Client: The target is PPP5C from Ecdysozoa: MTTPVREEDKKRAEEFKQQANKHFQEEHYNYAIECYTKAIEIDPSNAVYYANRSIANLRLESFGYALEDASKSIEIDRTYLKAYYRRAAAYMALGKFKFALKDYEAVS

The starting minibinder is: MKKLAKKLEKLKKKQKKKTKGVRRKIFRVFVKPADDDDDDDDEDEKKKKKYAKKIKKLLKDLVKEDDKIKKLLKKLFKKKKGHKGKKKK

Predicted complex (target, then binder):
């Protein structure tokens, strides 16, 4: 049950992102994740929302979730270089140094 | 065997510290609230590419060290399996 994302809904998603960023600045990472998730529910094709949720998960040391979110961001937009840095950070935390190096090589 | 296991533990401890330090450097590049990730100008991207090159060098060292540790672990587990796992209490 998916419809094209309306401009009004894109604005609402951006408001949730801004709210999430505020929670992130306050180091309330669980609340930030909640708000990024709401933005994603409204606009699931925005690579930035997934990449931002990945950072919040990295801060909580939820490295598996961080990896999943960064990977989804790259799947949506293979040119979004920042998501590769985020996925590399998750890979490093998981001890998967070869995969982290591959992600850094991809952006160099 | 006991010497090899102690050496492995020391190497893993050192690698863990190095990994934490490299991860901290990555986080410094992206410590800003996530709201401005899309709006970086060309100067910020130049700085991020410099950090990426530096981190890539450190990652290459980590990969080499990790391969060394994994090879030593395989040798240790192979010897333990040959003794049917009765080497330690």
């Amino acid at each position: 049950m998916t419809t094209p994302v309306r401009e009004e809904d894109k604005k609402r998603a951006e408001e949730f992102k801004q709210q999430a960023n505020k929670h992130f600045q306050e180091e309330h990472y669980n609340y930030a994740i909640e708000c990024y998730t709401k933005a994603i529910e409204i606009d699931p094709s925005n690579a930035v929302y997934y990449a931002n949720r990945s950072i919040a998960n990295l801060r909580l040391e939820s490295f598996g979730y961080a990896l999943e979110d960064a990977s989804k961001s790259i799947e949506i937009d293979r040119t979004y270089l920042k998501a590769y840095y985020r996925r590399a950070a998750a890979y490093m935390a998981l001890g998967k140094f070869k995969f982290a190096l591959k992600d850094y090589e991809a952006v160099s | 065997m006991k010497k090899l296991a102690k050496k492995l533990e020391k190497l893993k401890k050192k690698q863990k510290k190095k990994t934490k330090g490299v991860r901290r450097k990555i986080f410094r590049v992206f410590v800003k609230p996530a709201d401005d990730d899309d709006d970086d100008d060309d100067e910020d991207e130049k700085k991020k590419k410099k950090y990426a090159k530096k981190i890539k060098k450190l990652l290459k060292d980590l990969v080499k060290e990790d391969d060394k540790i994994k090879k030593l672990l395989k040798k240790l587990f192979k010897k333990k399996k040959g003794h049917k796992g009765k080497k330690k209490k």

Consultant: Every structure and change in binding described here is computed, not measured.

Client: The first mutant is D67N. D67, in the binder's second helix, forms a salt bridge with target K98. Does binding survive the swap intact?

Consultant: Yes, essentially intact in the prediction. The neutral N67 finds no lasting partner, which suggests that the bridge contributes little. The starting sequence remains the working design.

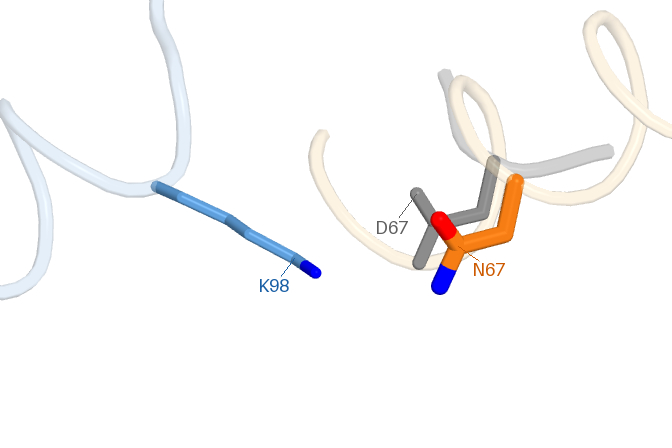
D67N beside target K98, with the old side chain gray, the new one orange and target residues blue. Only one of the repeated predictions is pictured each time, with dashes for its possible hydrogen bonds; the description keeps to bonds found in a majority of the models.

Client: Binder V31 sits in the loop after the first helix and grazes target R59. Is binding diminished in the V31L mutant?

Consultant: No, predicted binding is undiminished. L31 lies against target I55, L58 and R86, and its backbone hydrogen-bonds to R59. The extra contacts bring no clear gain, so valine stays.

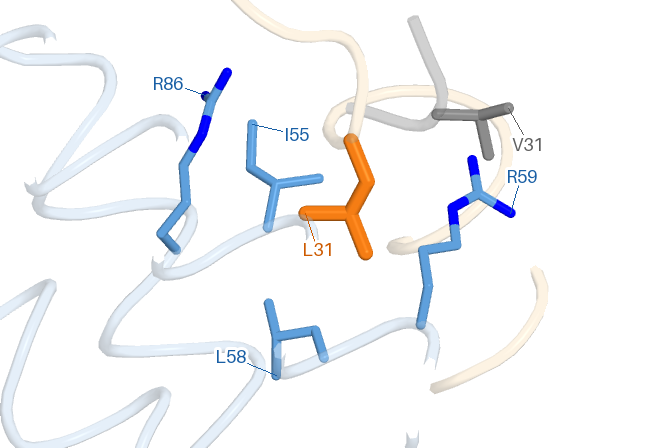
V31L near target I55, L58, R59 and R86, with the old binder overlaid on the new pose.

Client: Binder R23, in the first helix, only brushes target F63, M92 and A93. Which way does R23M shift affinity?

Consultant: Upward; predicted affinity rises. M23 settles against target A89 and M92, and the backbone of binder F30 gains a hydrogen bond to target R86. A flexible, uncharged side chain probably suits this nonpolar patch better than arginine does. R23M enters the working design.

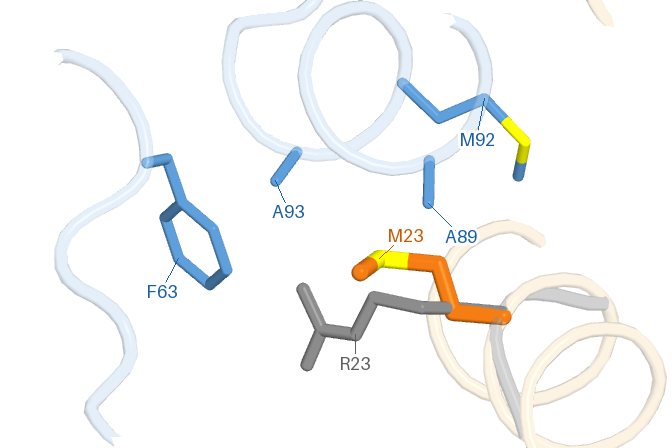
R23M with target F63, A89, M92 and A93.

Client: The next mutant pairs A34V with I55F. The backbone of binder A34, in the loop, hydrogen-bonds to target N52, while binder I55, in the second helix, rests on target Y104. What is the expected effect?

Consultant: It is expected to diminish binding. V34 loses the hydrogen bond and only skims target N52 and I55, while binder F55 still meets Y104. The branched valine may disturb the loop, but the two swaps cannot be separated. Neither is kept.

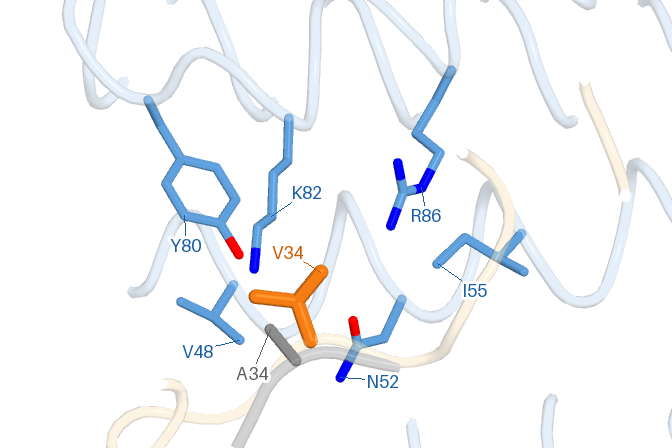
A34V among target V48, N52, I55, Y80, K82 and R86.

Client: Binder Q15, in the first helix, leans on target F97, and binder D44, in the second, has no regular partner. Does binding survive Q15R with D44E?

Consultant: Yes, and it is predicted to improve. R15 stays on F97, E44 remains unengaged, and binder D35 gains a salt bridge to target K17. Arginine can interact favorably with an aromatic ring, which may help, though neither swap is tested alone. Both join the working design.

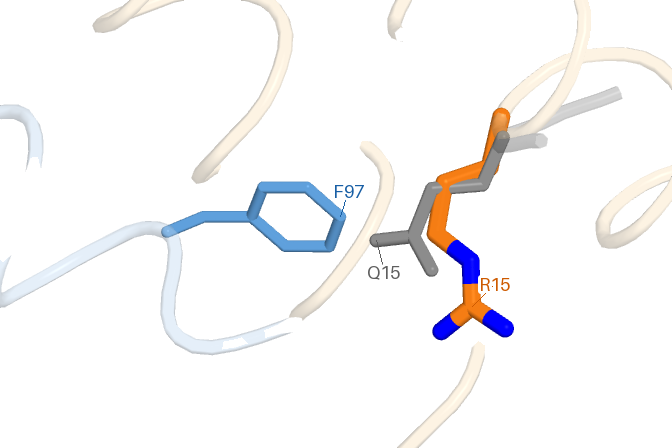
Q15R beside target F97.

Client: Binder A52, in the second helix, nestles against target Y85 and Y104. Is binding diminished by A52L?

Consultant: Yes, the prediction has it diminished. L52 keeps both tyrosines and reaches target V107, but binder V63 leaves target L101 and binder D35 loses its new bridge. The larger side chain may push the helix off its seat, so alanine stays.

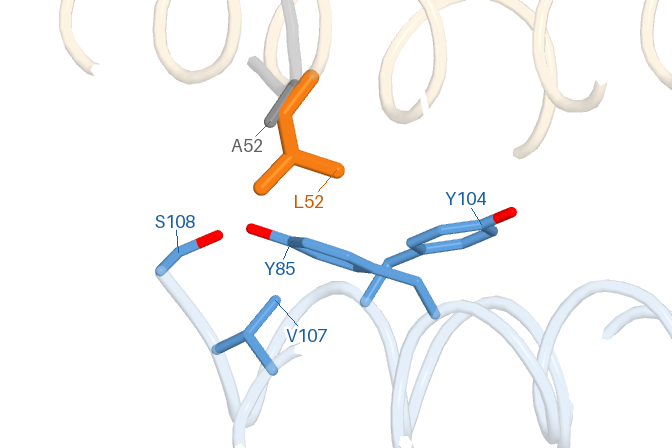
A52L with target Y85, Y104, V107 and S108.

Client: Now take R15D with D67E. Binder R15 lies on target F97, and binder D67 pairs with target K98. Which way does affinity move?

Consultant: Downward; predicted affinity drops sharply. D15 hardly reaches F97, whereas E67 preserves the salt bridge. That makes the short, negative aspartate beside the ring the likelier cause, although the pairing leaves this unproven. Both are discarded.

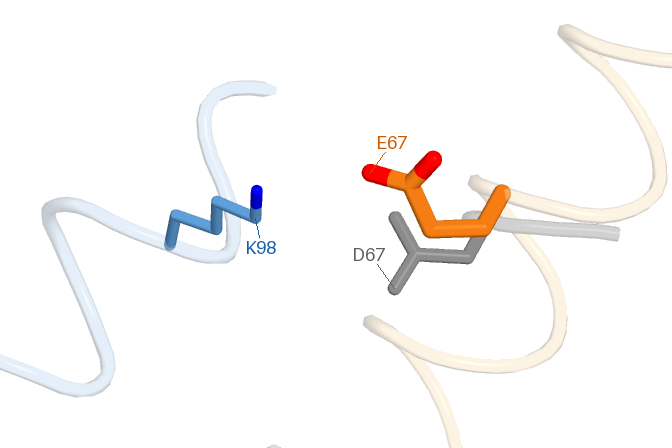
D67E beside target K98.

Client: What is the expected effect of A34P, at the binder loop residue whose backbone bonds to target N52?

Consultant: It is expected to have no real effect. P34 gives up that bond and tucks against target N21, F24 and N52, while the binder's salt bridges to target K17 and K98 disappear. Gains and losses may cancel. The working design keeps alanine.

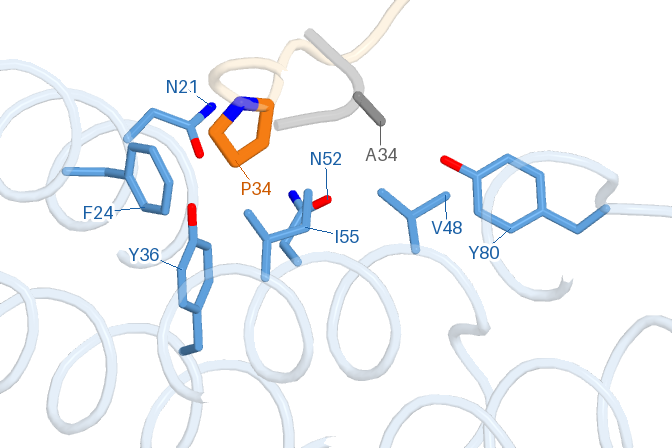
A34P among target N21, F24, Y36, V48, N52, I55 and Y80.

Client: Binder R15 touches target F97, and binder K56, in the second helix, lies along target E105. Does binding survive R15H with K56L intact?

Consultant: No, it is predicted to weaken. H15 still meets F97, and L56 covers target L101, Y104 and E105, so the contacts alone don't explain it. Losing positive charge beside the ring or the glutamate could be responsible. Neither swap is retained.

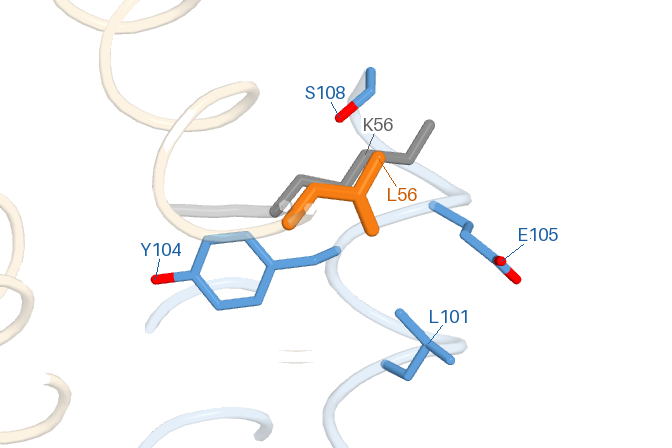
K56L with target L101, Y104, E105 and S108.

Client: In the current working design, binder V31 rests against target I55 and L58. Is binding diminished by V31L in this setting?

Consultant: No, it is again undiminished in the prediction. L31 keeps target L58 and trades target I55 for R86. Either side chain seems to serve, and valine remains.

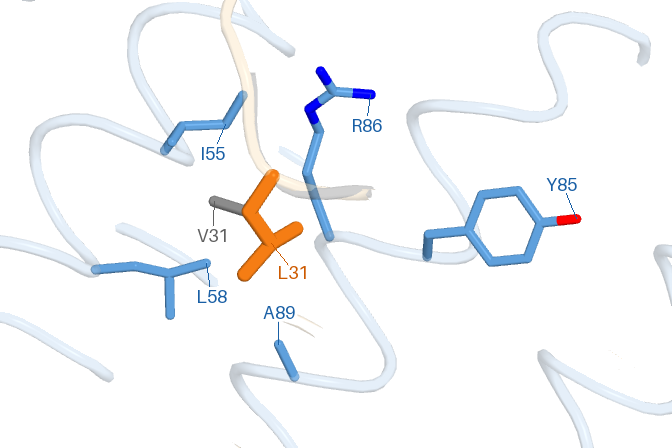
V31L with target I55, L58, Y85, R86 and A89.

Client: Binder R15 and L62 contact target F97 from the first and second helices. In which direction does R15W with L62A shift affinity?

Consultant: Downward, and the predicted drop is large. Despite its size, W15 makes only glancing contact with F97. A62 still touches the ring but has much less surface to offer. Poorer enclosure of F97 is a plausible cause, with each swap's share unknown. Both are dropped.

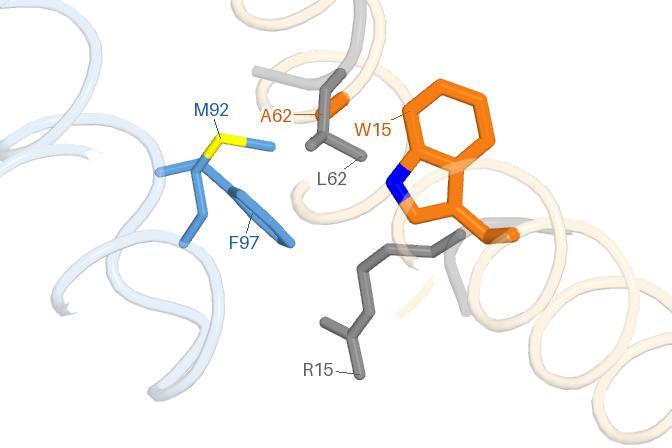
R15W and L62A with target M92 and F97.

Client: Binder F30, at the end of the first helix, sits against target Y85, and its backbone bonds to target R86. What should I expect from F30L?

Consultant: Expect little change in binding. L30 holds Y85 and adds target Y104, though the bond to R86 goes. An aromatic ring appears unnecessary here, but leucine offers no advantage, so F30 stays.

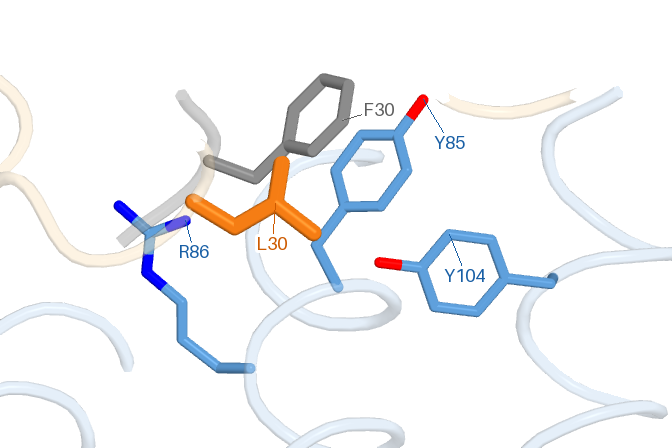
F30L with target Y85, R86 and Y104.

Client: Binder D37, in the loop, touches target K82. Binder L59, in the second helix, is surrounded by target M92, A100, L101 and Y104. Does binding survive D37E with L59D?

Consultant: No, it is predicted to weaken greatly. The mutant has no reliable bound arrangement, so its contacts can't be described. Burying a charge in that hydrophobic pocket is the likeliest problem, although D37E may contribute. The working design is unchanged.

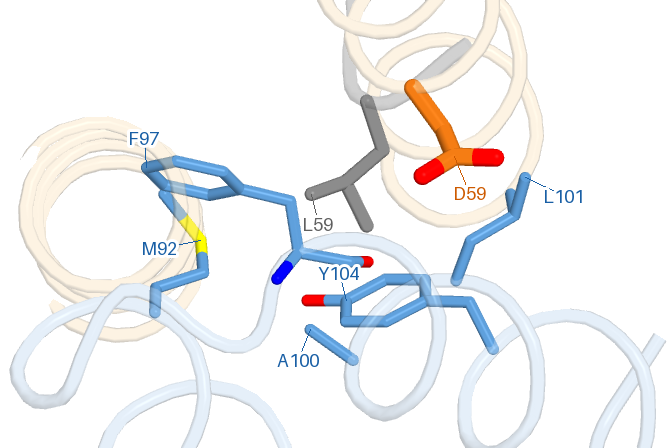
L59D overlaid on the earlier design's pose, with target M92, F97, A100, L101 and Y104.

Client: Is binding diminished by K56R, where the binder's lysine runs alongside target E105?

Consultant: No, predicted binding holds level. R56 keeps E105 and adds target Y104, while the binder's loop exchanges some contacts. One long, positive side chain apparently substitutes for the other. Lysine is retained.

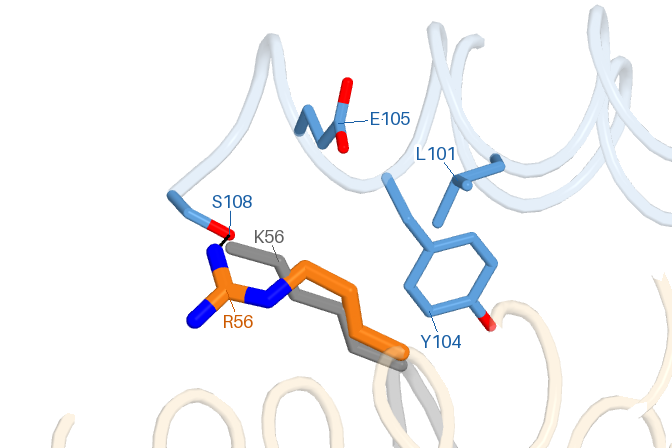
K56R with target L101, Y104, E105 and S108.

Client: Another mutant combines F30W with L59E. Binder F30 contacts target Y85 and R86, and binder L59 fills the pocket beside target Y104. Which way does affinity go?

Consultant: Downward; predicted affinity falls steeply, and no dependable pose emerges. Tryptophan may be too bulky, but this is another severe loss with an acid at binder position 59, which points toward that pocket. Neither swap goes forward.

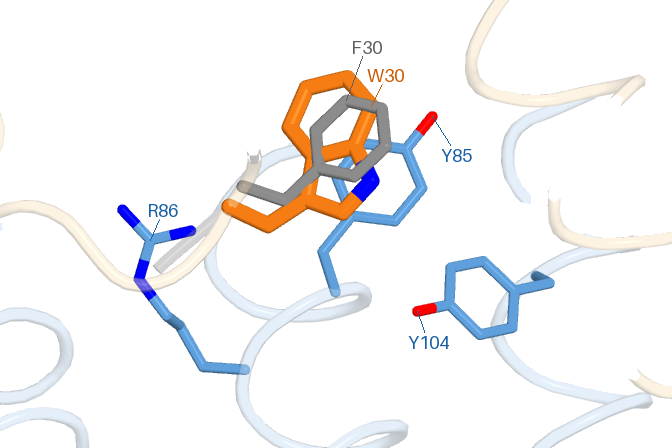
F30W with target Y85, R86 and Y104.

Client: Binder P33, in the loop, rests on target N21 and F24. What is the expected effect of P33K?

Consultant: It is expected to enhance binding. The backbone of K33 hydrogen-bonds to target R86. Binder A34 takes over target F24, and the backbone of binder D35 bonds to target N21 and N52, replacing some earlier loop contacts. Removing proline's constraint probably lets the loop settle better, so the gain may owe little to lysine's charge. P33K joins the working design.

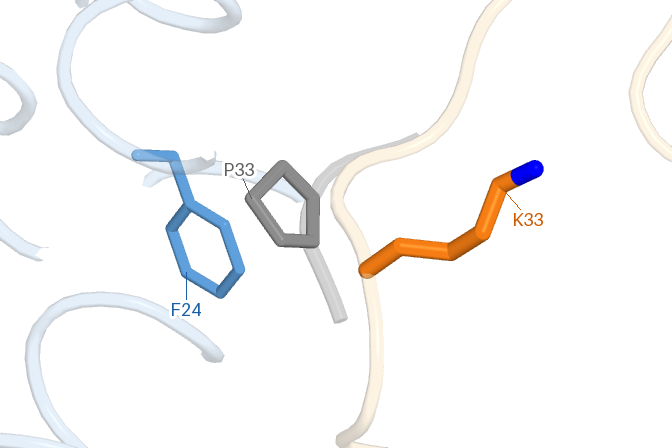
P33K near target F24, with the old binder overlaid on the new pose.

Client: Binder D37 now bridges to target K17 but lies near the like-charged target E14. Binder D40, also in the loop, grazes target K82. Does binding survive D37N with D40Y intact?

Consultant: Yes, intact as modelled. N37 hydrogen-bonds to E14, and Y40 finds no stable contact. Relief of the repulsion may offset the lost salt bridge. Both aspartates stay.

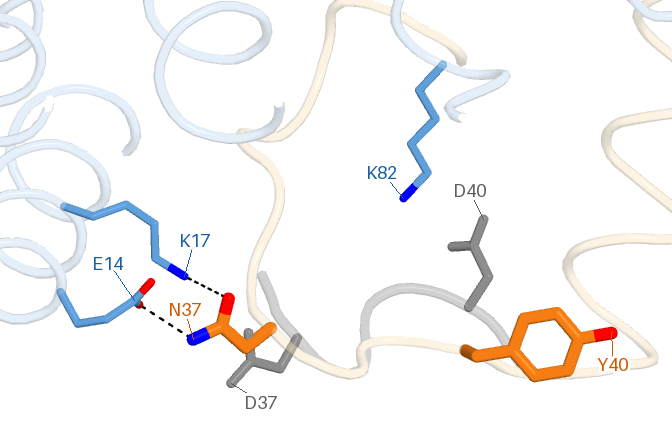
D37N and D40Y with target E14, K17 and K82.

Client: Binder V31 touches target I55 and L58, with a backbone bond to target R59, and binder D37 sits by target E14 and K17. Is binding diminished by V31I with D37P?

Consultant: Yes, heavily diminished in the prediction. I31 retains only L58, and P37 moves onto target N21, F24 and N52. Binder F30 and D35 lose their backbone bonds to the target. Proline may force the loop out of position, though isoleucine could share the blame. Neither is adopted.

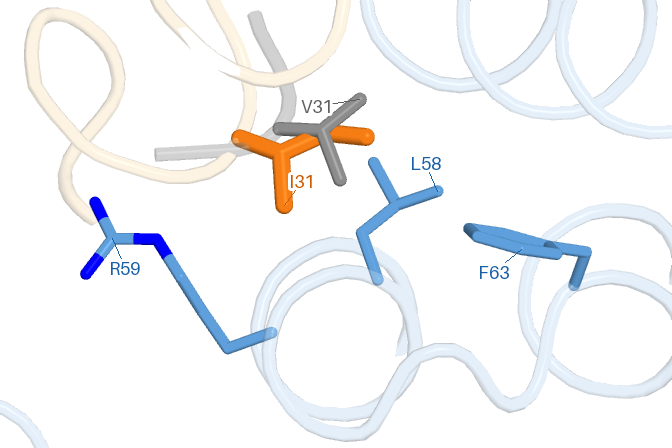
V31I near target L58, R59 and F63, with the old binder overlaid on the new pose.

Client: Which design comes out best overall?

Consultant: The working design carrying Q15R, R23M, P33K and D44E. It is predicted to bind far better than the start, with a confidently modelled interface. Its sequence is: MKKLAKKLEKLKKKRKKKTKGVMRKIFRVFVKKADDDDDDDDEEEKKKKKYAKKIKKLLKDLVKEDDKIKKLLKKLFKKKKGHKGKKKK

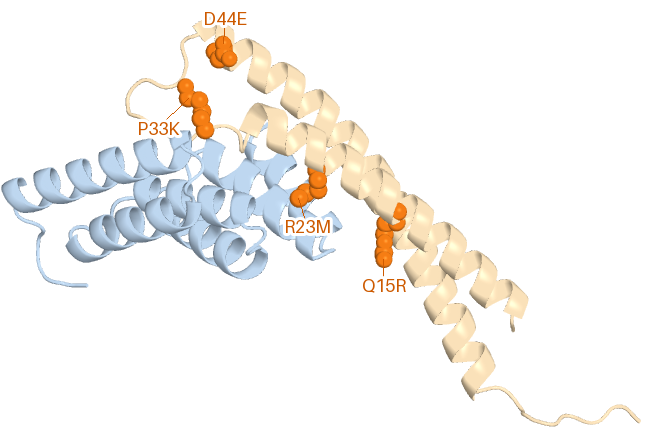
The final complex, with the target pale blue, the binder pale orange and the changed side chains as orange spheres.

Client: What does this target want from a binder?

Consultant: The predictions favor nonpolar coverage of target A89, M92, F97, L101 and Y104. On the binder, that means leucine at 59, methionine at 23 and a small alanine at 52. Around target F97, they favor binder R15 and L62, though that evidence comes from paired swaps. Binder position 30 accepts phenylalanine or leucine, 31 valine or leucine, and 56 lysine or arginine.

They also favor a binder loop whose backbone can reach target N21, N52 and R86, with lysine preferred over proline at 33. The salt bridge to target K98 looks dispensable. The main things to avoid are acids at binder positions 59 and 15, extra bulk at 52, and probably proline at 37.